# Nanobody substitutions against a DUF370 domain-containing protein

The target is a DUF370 domain-containing protein from Eubacteriales.

Target sequence: MILHIGAREMVFLKDIVAIIRYEGLSQSKDGKSYLGELKAQNHLVDISGGRPSSLVVLKDGRCYLSAISAPTLLHRYEEGGLLDGDEQL

Starting nanobody, numbered sequentially along the chain: QVQLQESGGGLVQAGGSLRLSCAASGRTSSLNSMAWFRQTPGKEREFVAAIILRIGLPLYADSVKGRLTISRGNAKNTVSLQMNVLKPDDTAVYYCAATTTPLVDAADYWGQGTQVTVSS

Structure prediction before any mutation:
Amino acid sequence: MILHIGAREMVFLKDIVAIIRYEGLSQSKDGKSYLGELKAQNHLVDISGGRPSSLVVLKDGRCYLSAISAPTLLHRYEEGGLLDGDEQL
Amino acid sequence: QVQLQESGGGLVQAGGSLRLSCAASGRTSSLNSMAWFRQTPGKEREFVAAIILRIGLPLYADSVKGRLTISRGNAKNTVSLQMNVLKPDDTAVYYCAATTTPLVDAADYWGQGTQVTVSS
């Protein structure tokens, strides 16, 4: 099962740790610190075209900034994503 | 198969502080995040704060930012909510919640709730 997260990027549902609203994250002390650490480690991939709406956090520590809202991504996740043949992972 | 037990609620004067704790038991290895919600009479439960257990990242509702701190406790299966500068509007039943999915403001498991009352 895969989730489309914008800019033709897809991730496996099983690899997703969190889907977070960007606004709340970017305005909190802990969120700013976390984003800074991701940037310093080259673990933050911005696929939002400069208009981030959500952060998708993966098990391996990589994160994507997506222009797709967290509610939309959560809805797609709740519907089971797209088939890709990896349903048990 | 996850049980959540809250503690630490009570009566406190405005401006005071209170620390809530939640202990998870059972099959806790599947948990992704733990959270606090609160509910006032006649309203829906509202998200207060969550922590993503794997990375320790706290997340807060806009209504509580700056006054409340969620953290992982000394035990791996425990989270706490430090509540400072309490206001009468913070009066509610506080519920511990946990989820196995990435939905930080959803819950697969609920505790029984603990009453917090802030007097003027």
């Amino acid at each position: 099962m895969i989730l489309h997260i914008g800019a033709r990027e897809m991730v496996f549902l099983k690899d997703i740790v969190a889907i977070i609203r960007y606004e709340g994250l970017s305005q909190s002390k802990d969120g700013k610190s976390y984003l800074g650490e991701l940037k310093a480690q080259n673990h933050l991939v911005d696929i939002s075209g400069g208009r981030p709406s959500s952060l998708v956090v993966l098990k391996d520590g990589r994160c994507y900034l997506s222009a797709i809202s967290a509610p939309t991504l959560l809805h797609r996740y709740e519907e089971g994503g797209l088939l890709d043949g990896d349903e048990q992972l | 198969q996850v049980q959540l037990q809250e503690s630490g609620g009570g009566l406190v004067q405005a401006g005071g502080s209170l620390r809530l704790s939640c202990a998870a038991s059972g099959r806790t290895s599947s948990l992704n995040s733990m959270a606090w919600f609160r509910q006032t009479p006649g309203k829906e439960r509202e998200f207060v704060a969550a922590i993503i257990l794997r990375i320790g990242l706290p997340l807060y509702a806009d209504s509580v930012k700056g006054r409340l701190t969620i953290s992982r406790g000394n035990a791996k299966n425990t989270v706490s909510l430090q509540m400072n500068v309490l206001k009468p509007d913070d009066t509610a039943v506080y519920y511990c919640a946990a989820t196995t999915t990435p939905l930080v403001d959803a819950a697969d498991y609920w505790g029984q709730g603990t009453q917090v009352t802030v007097s003027s």

All structures and binding effects here are computed, and none has been measured experimentally.

## Arginine 54 to tryptophan and leucine 57 to methionine

This candidate is predicted to bind more weakly than the starting design. In the binder's CDR2, Arg54 originally lies against the target's Val17 and Lys59 and hydrogen-bonds to the Lys59 backbone, while Leu57 meets the target's Tyr34. The variant cannot be placed reliably, so its contacts and the share of each substitution are unknown.

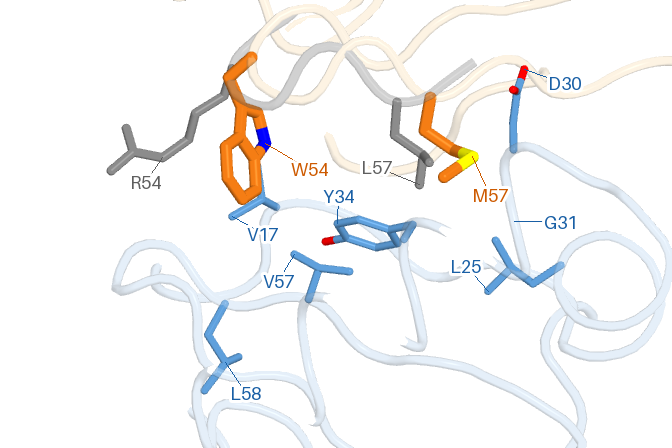
Trp54 and Met57 near target Val17, Asp30 and Tyr34, with old side chains gray, new ones orange and target residues blue. Only one of the repeated predictions is pictured each time, with dashes for its possible hydrogen bonds; the text follows the consensus of the predictions, so the two can differ.

## Leucine 57 to serine

Serine scores below the starting design. No dependable pose emerges, but a small polar side chain probably cannot replace leucine's hydrophobic contact with the target's Tyr34 ring.

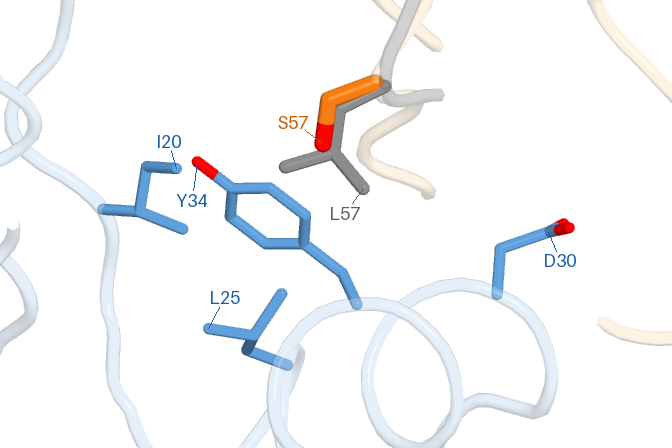
Ser57, laid onto the earlier design's pose, near target Leu25 and Tyr34.

## Proline 102 to valine and leucine 103 to tyrosine

Together these CDR3 substitutions are predicted to impair binding. Pro102 normally nestles among the target's Ile16, Ala18, Ile19 and Tyr77, with Leu103 against target Leu74 and Glu78. Losing proline's ring could loosen the loop, but the variant's placement is uncertain and neither change is isolated.

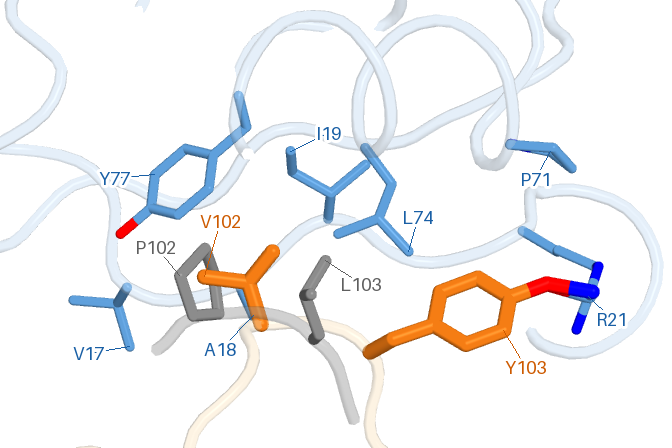
Val102 and Tyr103 near target Ala18, Ile19, Leu74 and Tyr77.

## Isoleucine 52 to valine and threonine 101 to methionine

The pair is predicted to be tolerated, scoring about level with the starting design. In CDR2, the shorter Val52 keeps the target's Ala18 but loses Ile20. In CDR3, Met101 meets target Glu78 where threonine met Tyr77. Binder Pro102 gains a backbone hydrogen bond with target Ile19, and binder Asp105 a salt bridge with target Arg21, without a net benefit. The starting design remains the running best.

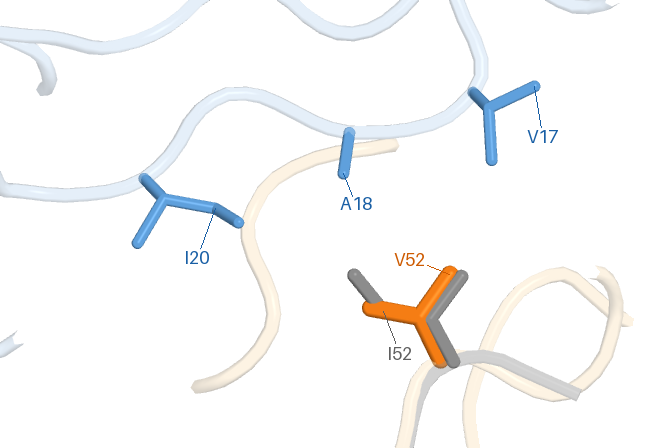
Val52 beside target Val17, Ala18 and Ile20.

## Leucine 59 to valine and valine 104 to proline

This candidate scores above the starting design and becomes the running best. CDR2's Val59 only grazes the target's Ile20, as leucine did. CDR3's Pro104 brushes target Ile19 and Ile20, where valine had no steady contact. The Pro102 backbone bond to target Ile19 and the Asp105 salt bridge to target Arg21 appear again, but they brought no net gain in the previous candidate. Proline may help by restricting the loop's shape, though its effect is not separated from valine's.

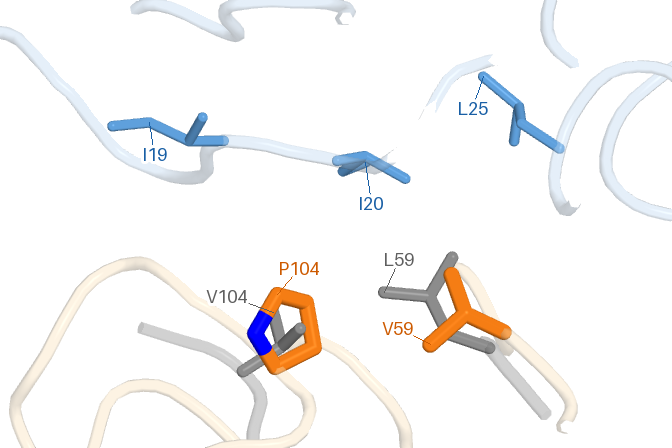
Val59 and Pro104 near target Ile19, Ile20 and Leu25.

## Arginine 54 to glutamate and leucine 57 to valine

The combination is predicted to be severely damaging. In the running best, Arg54 rests against the target's Val17 and Lys59, and Leu57 against its Leu25 and Tyr34. Both side chains shorten and position 54 reverses charge, but without a trustworthy pose the loss cannot be assigned to either.

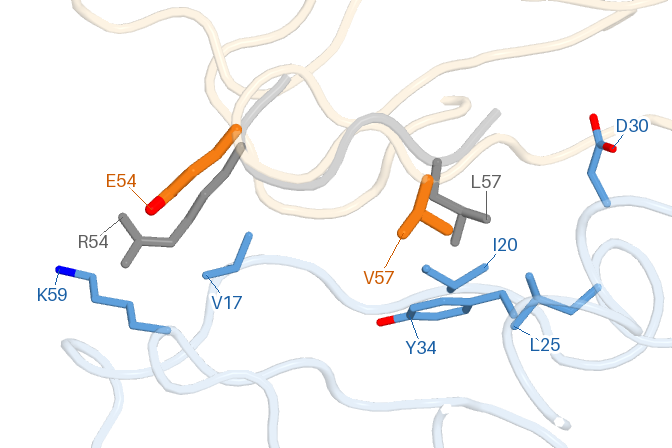
Glu54 and Val57 near target Val17, Leu25, Tyr34 and Lys59.

## Leucine 103 to tyrosine

On its own, this substitution leaves predicted binding essentially unchanged. The aromatic ring keeps leucine's contact with the target's Leu74 and extends to Ala70 on the same helix. The added contact brings no evident benefit here, and the running best keeps leucine.

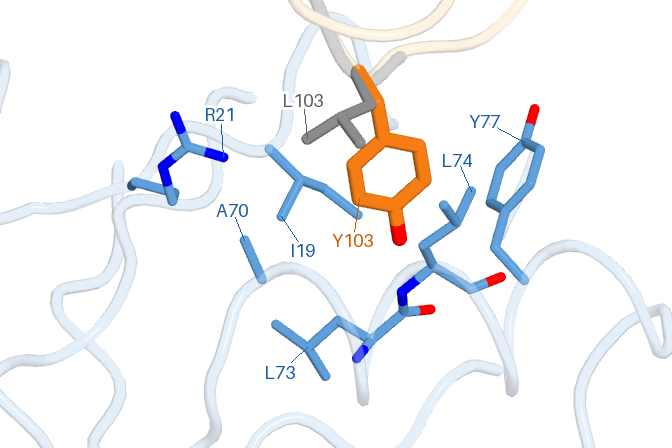
Tyr103 near target Ala70, Leu73 and Leu74.

## Proline 58 to lysine and aspartate 105 to glutamate

Predicted binding improves, and both substitutions enter the running best. In CDR2, Lys58 touches the target's Asp30 more lightly than proline did, although its positive charge may suit that acidic neighbor. Glu105 preserves the salt bridge to target Arg21, and its extra methylene could ease the geometry. The contacts do not reveal which change matters.

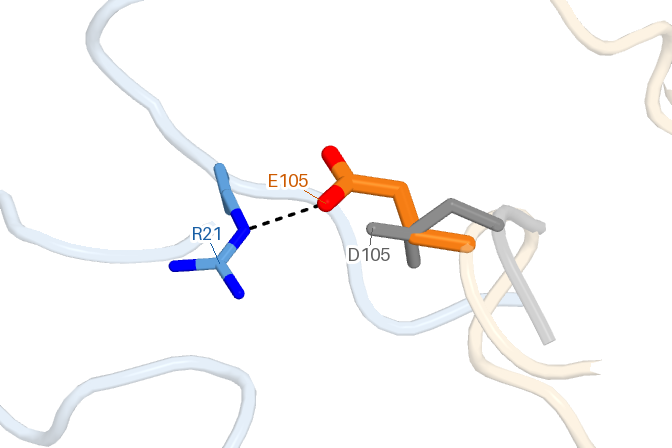
Glu105 with target Arg21.

## Asparagine 32 to serine and proline 104 to threonine

This candidate falls far below the running best. Asn32, in CDR1, hydrogen-bonds to the backbone of the target's Val17, whereas the shorter serine merely skims that residue. Thr104 retains proline's faint contact with target Ile19 but lacks its backbone constraint. The lost bond, a looser CDR3 or both could be responsible.

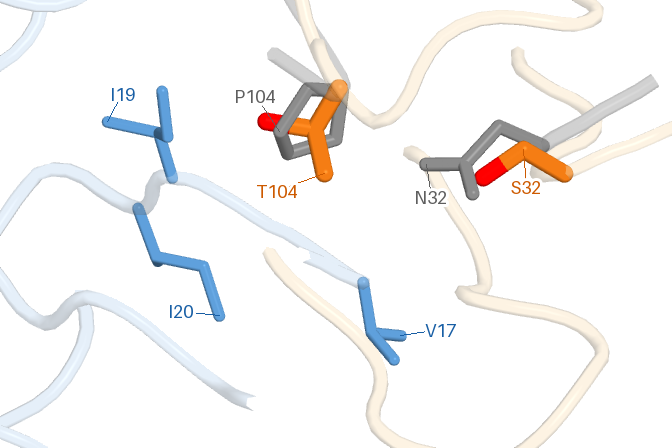
Ser32 and Thr104 near target Val17, Ile19 and Ile20.

## Valine 59 to isoleucine and leucine 103 to valine

These substitutions are predicted to be tolerated, with no clear gain, and are not carried forward. Ile59 stays at the edge of the target's Ile20, and Val103 still meets target Leu74. Both are conservative hydrophobic exchanges that preserve the contacts.

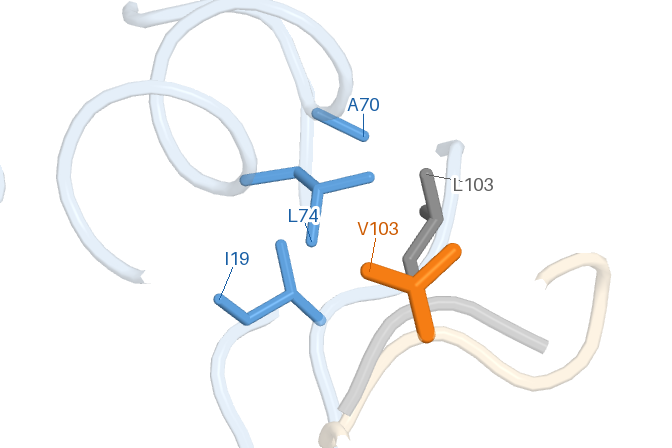
Val103 near target Ile19, Ala70 and Leu74.

## Proline 104 to isoleucine

Isoleucine is predicted to weaken binding. Its own light contact shifts from the target's Ile19 to Ile20, but the larger changes are next door. Binder Pro102 loses both its packing and its backbone hydrogen bond with target Ile19; its new contact with Val17, and that of binder Leu103 with Glu78, evidently do not compensate. This suggests that Pro104 serves mainly to hold CDR3 in position against the target strand.

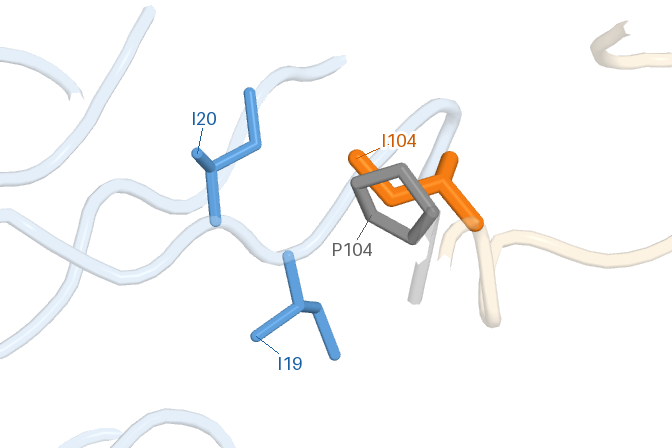
Ile104 beside target Ile19 and Ile20.

## Valine 59 to tyrosine and leucine 103 to methionine

The candidate scores below the running best. Tyr59 spreads across the target's Ile20, Arg21, Gly24 and Leu25 and hydrogen-bonds to Arg21. Met103 adds target Ala70 and Pro71 to the Leu74 contact, while binder Ile52 loses target Ile20. The broader contacts do not explain the decline, and they show that touching more of the target need not improve a design.

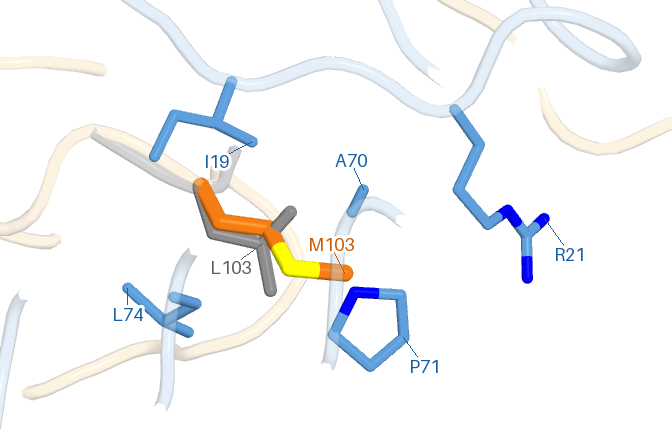
Met103 near target Ala70, Pro71 and Leu74.

## Proline 104 to valine and glutamate 105 to aspartate

Returning to these starting residues is predicted to impair binding sharply. The running best has Pro104 near the target's Ile19 and Glu105 paired with its Arg21; the variant has no reliable pose. Aspartate formed that salt bridge earlier, so loss of proline is a plausible contributor, although the shorter acid may also matter.

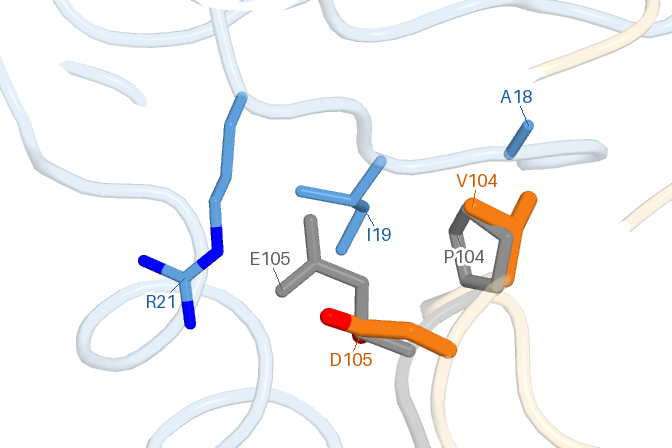
Val104 and Asp105 near target Ala18, Ile19 and Arg21.

## Proline 102 to serine and leucine 103 to serine

The double serine candidate is predicted to bind much more weakly. It removes the hydrophobic side chains that face the target's Ile16, Ala18, Ile19, Leu74 and Tyr77, and may unsettle the backbone bond to Ile19. Its placement is uncertain, but small polar groups seem poorly suited to this largely nonpolar surface.

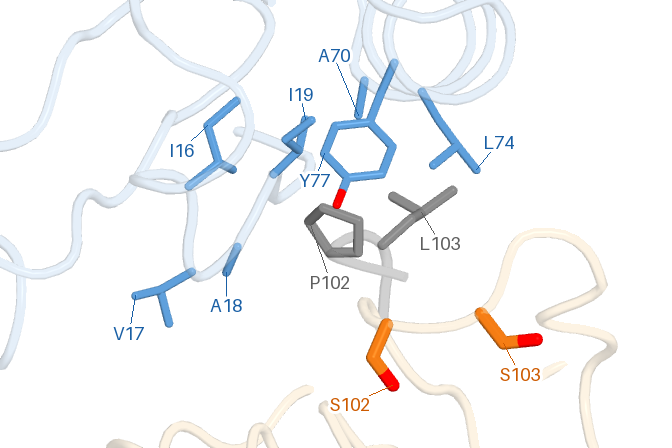
Ser102 and Ser103, laid onto the earlier design's pose, near target Ile19, Leu74 and Tyr77.

## Arginine 54 to threonine

Threonine scores below the running best. Arginine lies along the target's Val17 and Lys59, while threonine only just reaches Val17. With tryptophan and glutamate also appearing in poorer candidates, the site may prefer arginine's combination of length, flexibility and hydrogen-bond donors.

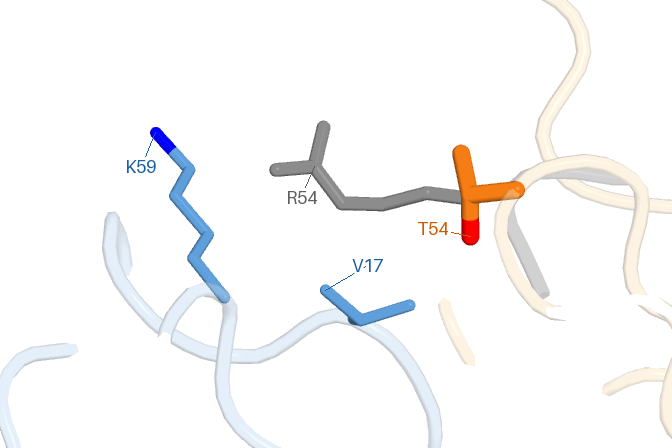
Thr54 near target Val17 and Lys59.

## Leucine 103 to tyrosine, with Lys58 and Glu105 present

Here tyrosine is predicted to be highly advantageous, and it joins the running best. As before, the ring covers the target's Ala70 as well as Leu74. The binder differs from the earlier neutral test only by Lys58 and Glu105, so the benefit appears to depend on that background. The contacts alone do not explain the difference.

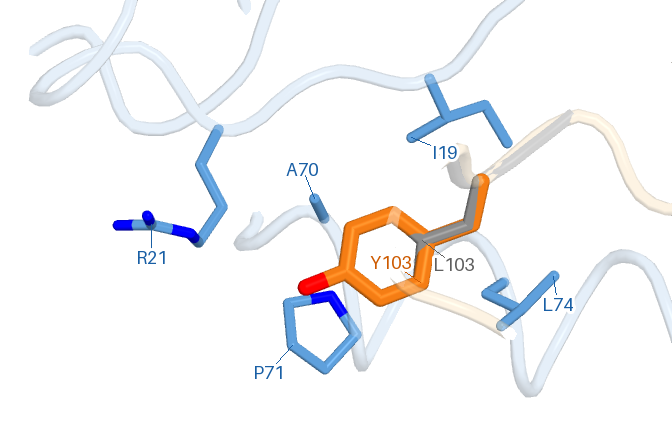
Tyr103 near target Arg21, Ala70, Pro71 and Leu74.

## Leucine 57 to valine and alanine 106 to arginine

This candidate is predicted to bind more tightly and becomes the running best. In CDR3, Arg106 forms a salt bridge with the target's Glu78, replacing alanine's slight contact with Leu74. Val57 keeps target Tyr34 but releases Leu25. Nearby, binder Val59 gains target Gly24, and framework Tyr60 makes a backbone hydrogen bond with Gly24 and rests against Ser28, while binder Ile52 loses target Ile20. The salt bridge and the resettled CDR2 could both contribute.

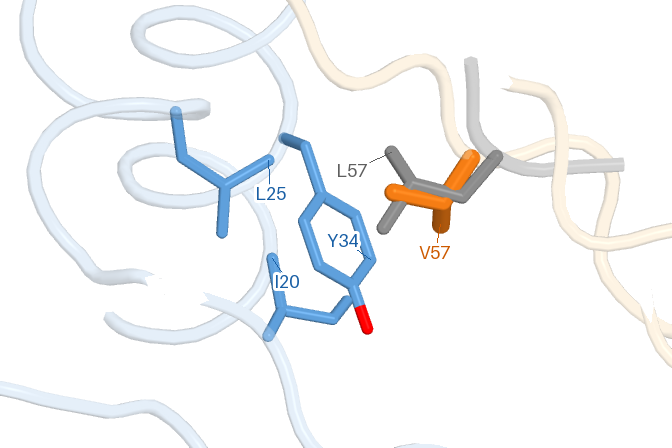
Val57 near target Ile20, Leu25 and Tyr34.

## Threonine 101 to glutamine

Glutamine is predicted to be damaging. Like threonine, it only brushes the target's Leu74 and Glu78. Binder Glu105 gains packing against target Arg21, but Pro102 loses target Ile16, so a shift in the loop may underlie the decline. Threonine stays.

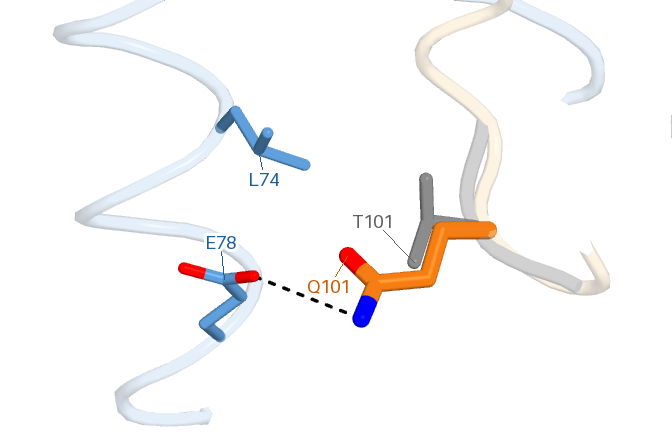
Gln101 near target Leu74 and Glu78.

## The resulting design

The best design overall carries Val57, Lys58, Val59, Tyr103, Pro104, Glu105 and Arg106. It scores far above the starting nanobody, and its interface is predicted with confidence.

Final sequence: QVQLQESGGGLVQAGGSLRLSCAASGRTSSLNSMAWFRQTPGKEREFVAAIILRIGVKVYADSVKGRLTISRGNAKNTVSLQMNVLKPDDTAVYYCAATTTPYPERADYWGQGTQVTVSS

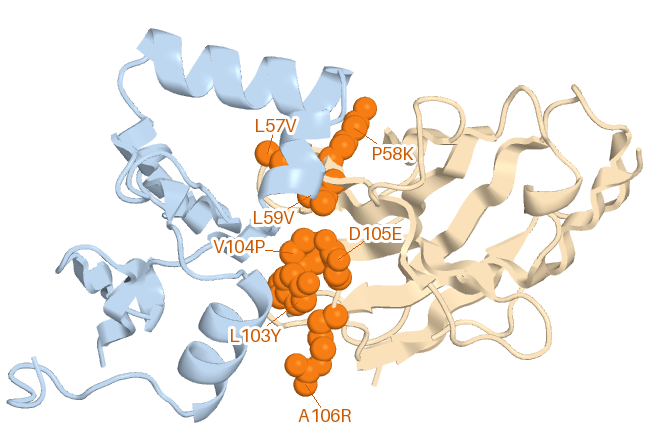
The final complex, with the target pale blue, the binder pale orange and side chains that differ from the start as orange spheres.

## What the predictions favor

The predictions favor a constrained CDR3 with a hydrophobic center. Binder Pro102 sits among the target's Ile16, Ala18, Ile19, Leu74 and Tyr77 and bonds to the Ile19 backbone, apparently supported by Pro104. Position 103 suits a hydrophobic side chain over target Leu74, with tyrosine preferred once Lys58 and Glu105 are present. Complementary charges flank this center: binder Glu105 and framework Asp62 pair with target Arg21, and binder Arg106 with target Glu78.

Elsewhere, the favored binder keeps Asn32 bonded to the target's Val17 backbone, with Arg54 and Ile55 against Val17 and Ile52 against Ala18. It places a branched hydrophobic residue at 57 against target Tyr34, Lys58 beside target Asp30, and a compact aliphatic residue at 59 near target Ile20. Framework Tyr60 adds hydrogen bonds to target Gly24 and Asp30.

Single substitutions argue against threonine at binder position 54, serine at 57, glutamine at 101 and isoleucine at 104. Paired substitutions, with less certainty about the cause, argue against replacing Asn32 or Pro102, putting serine at 103 or enlarging 59 to tyrosine.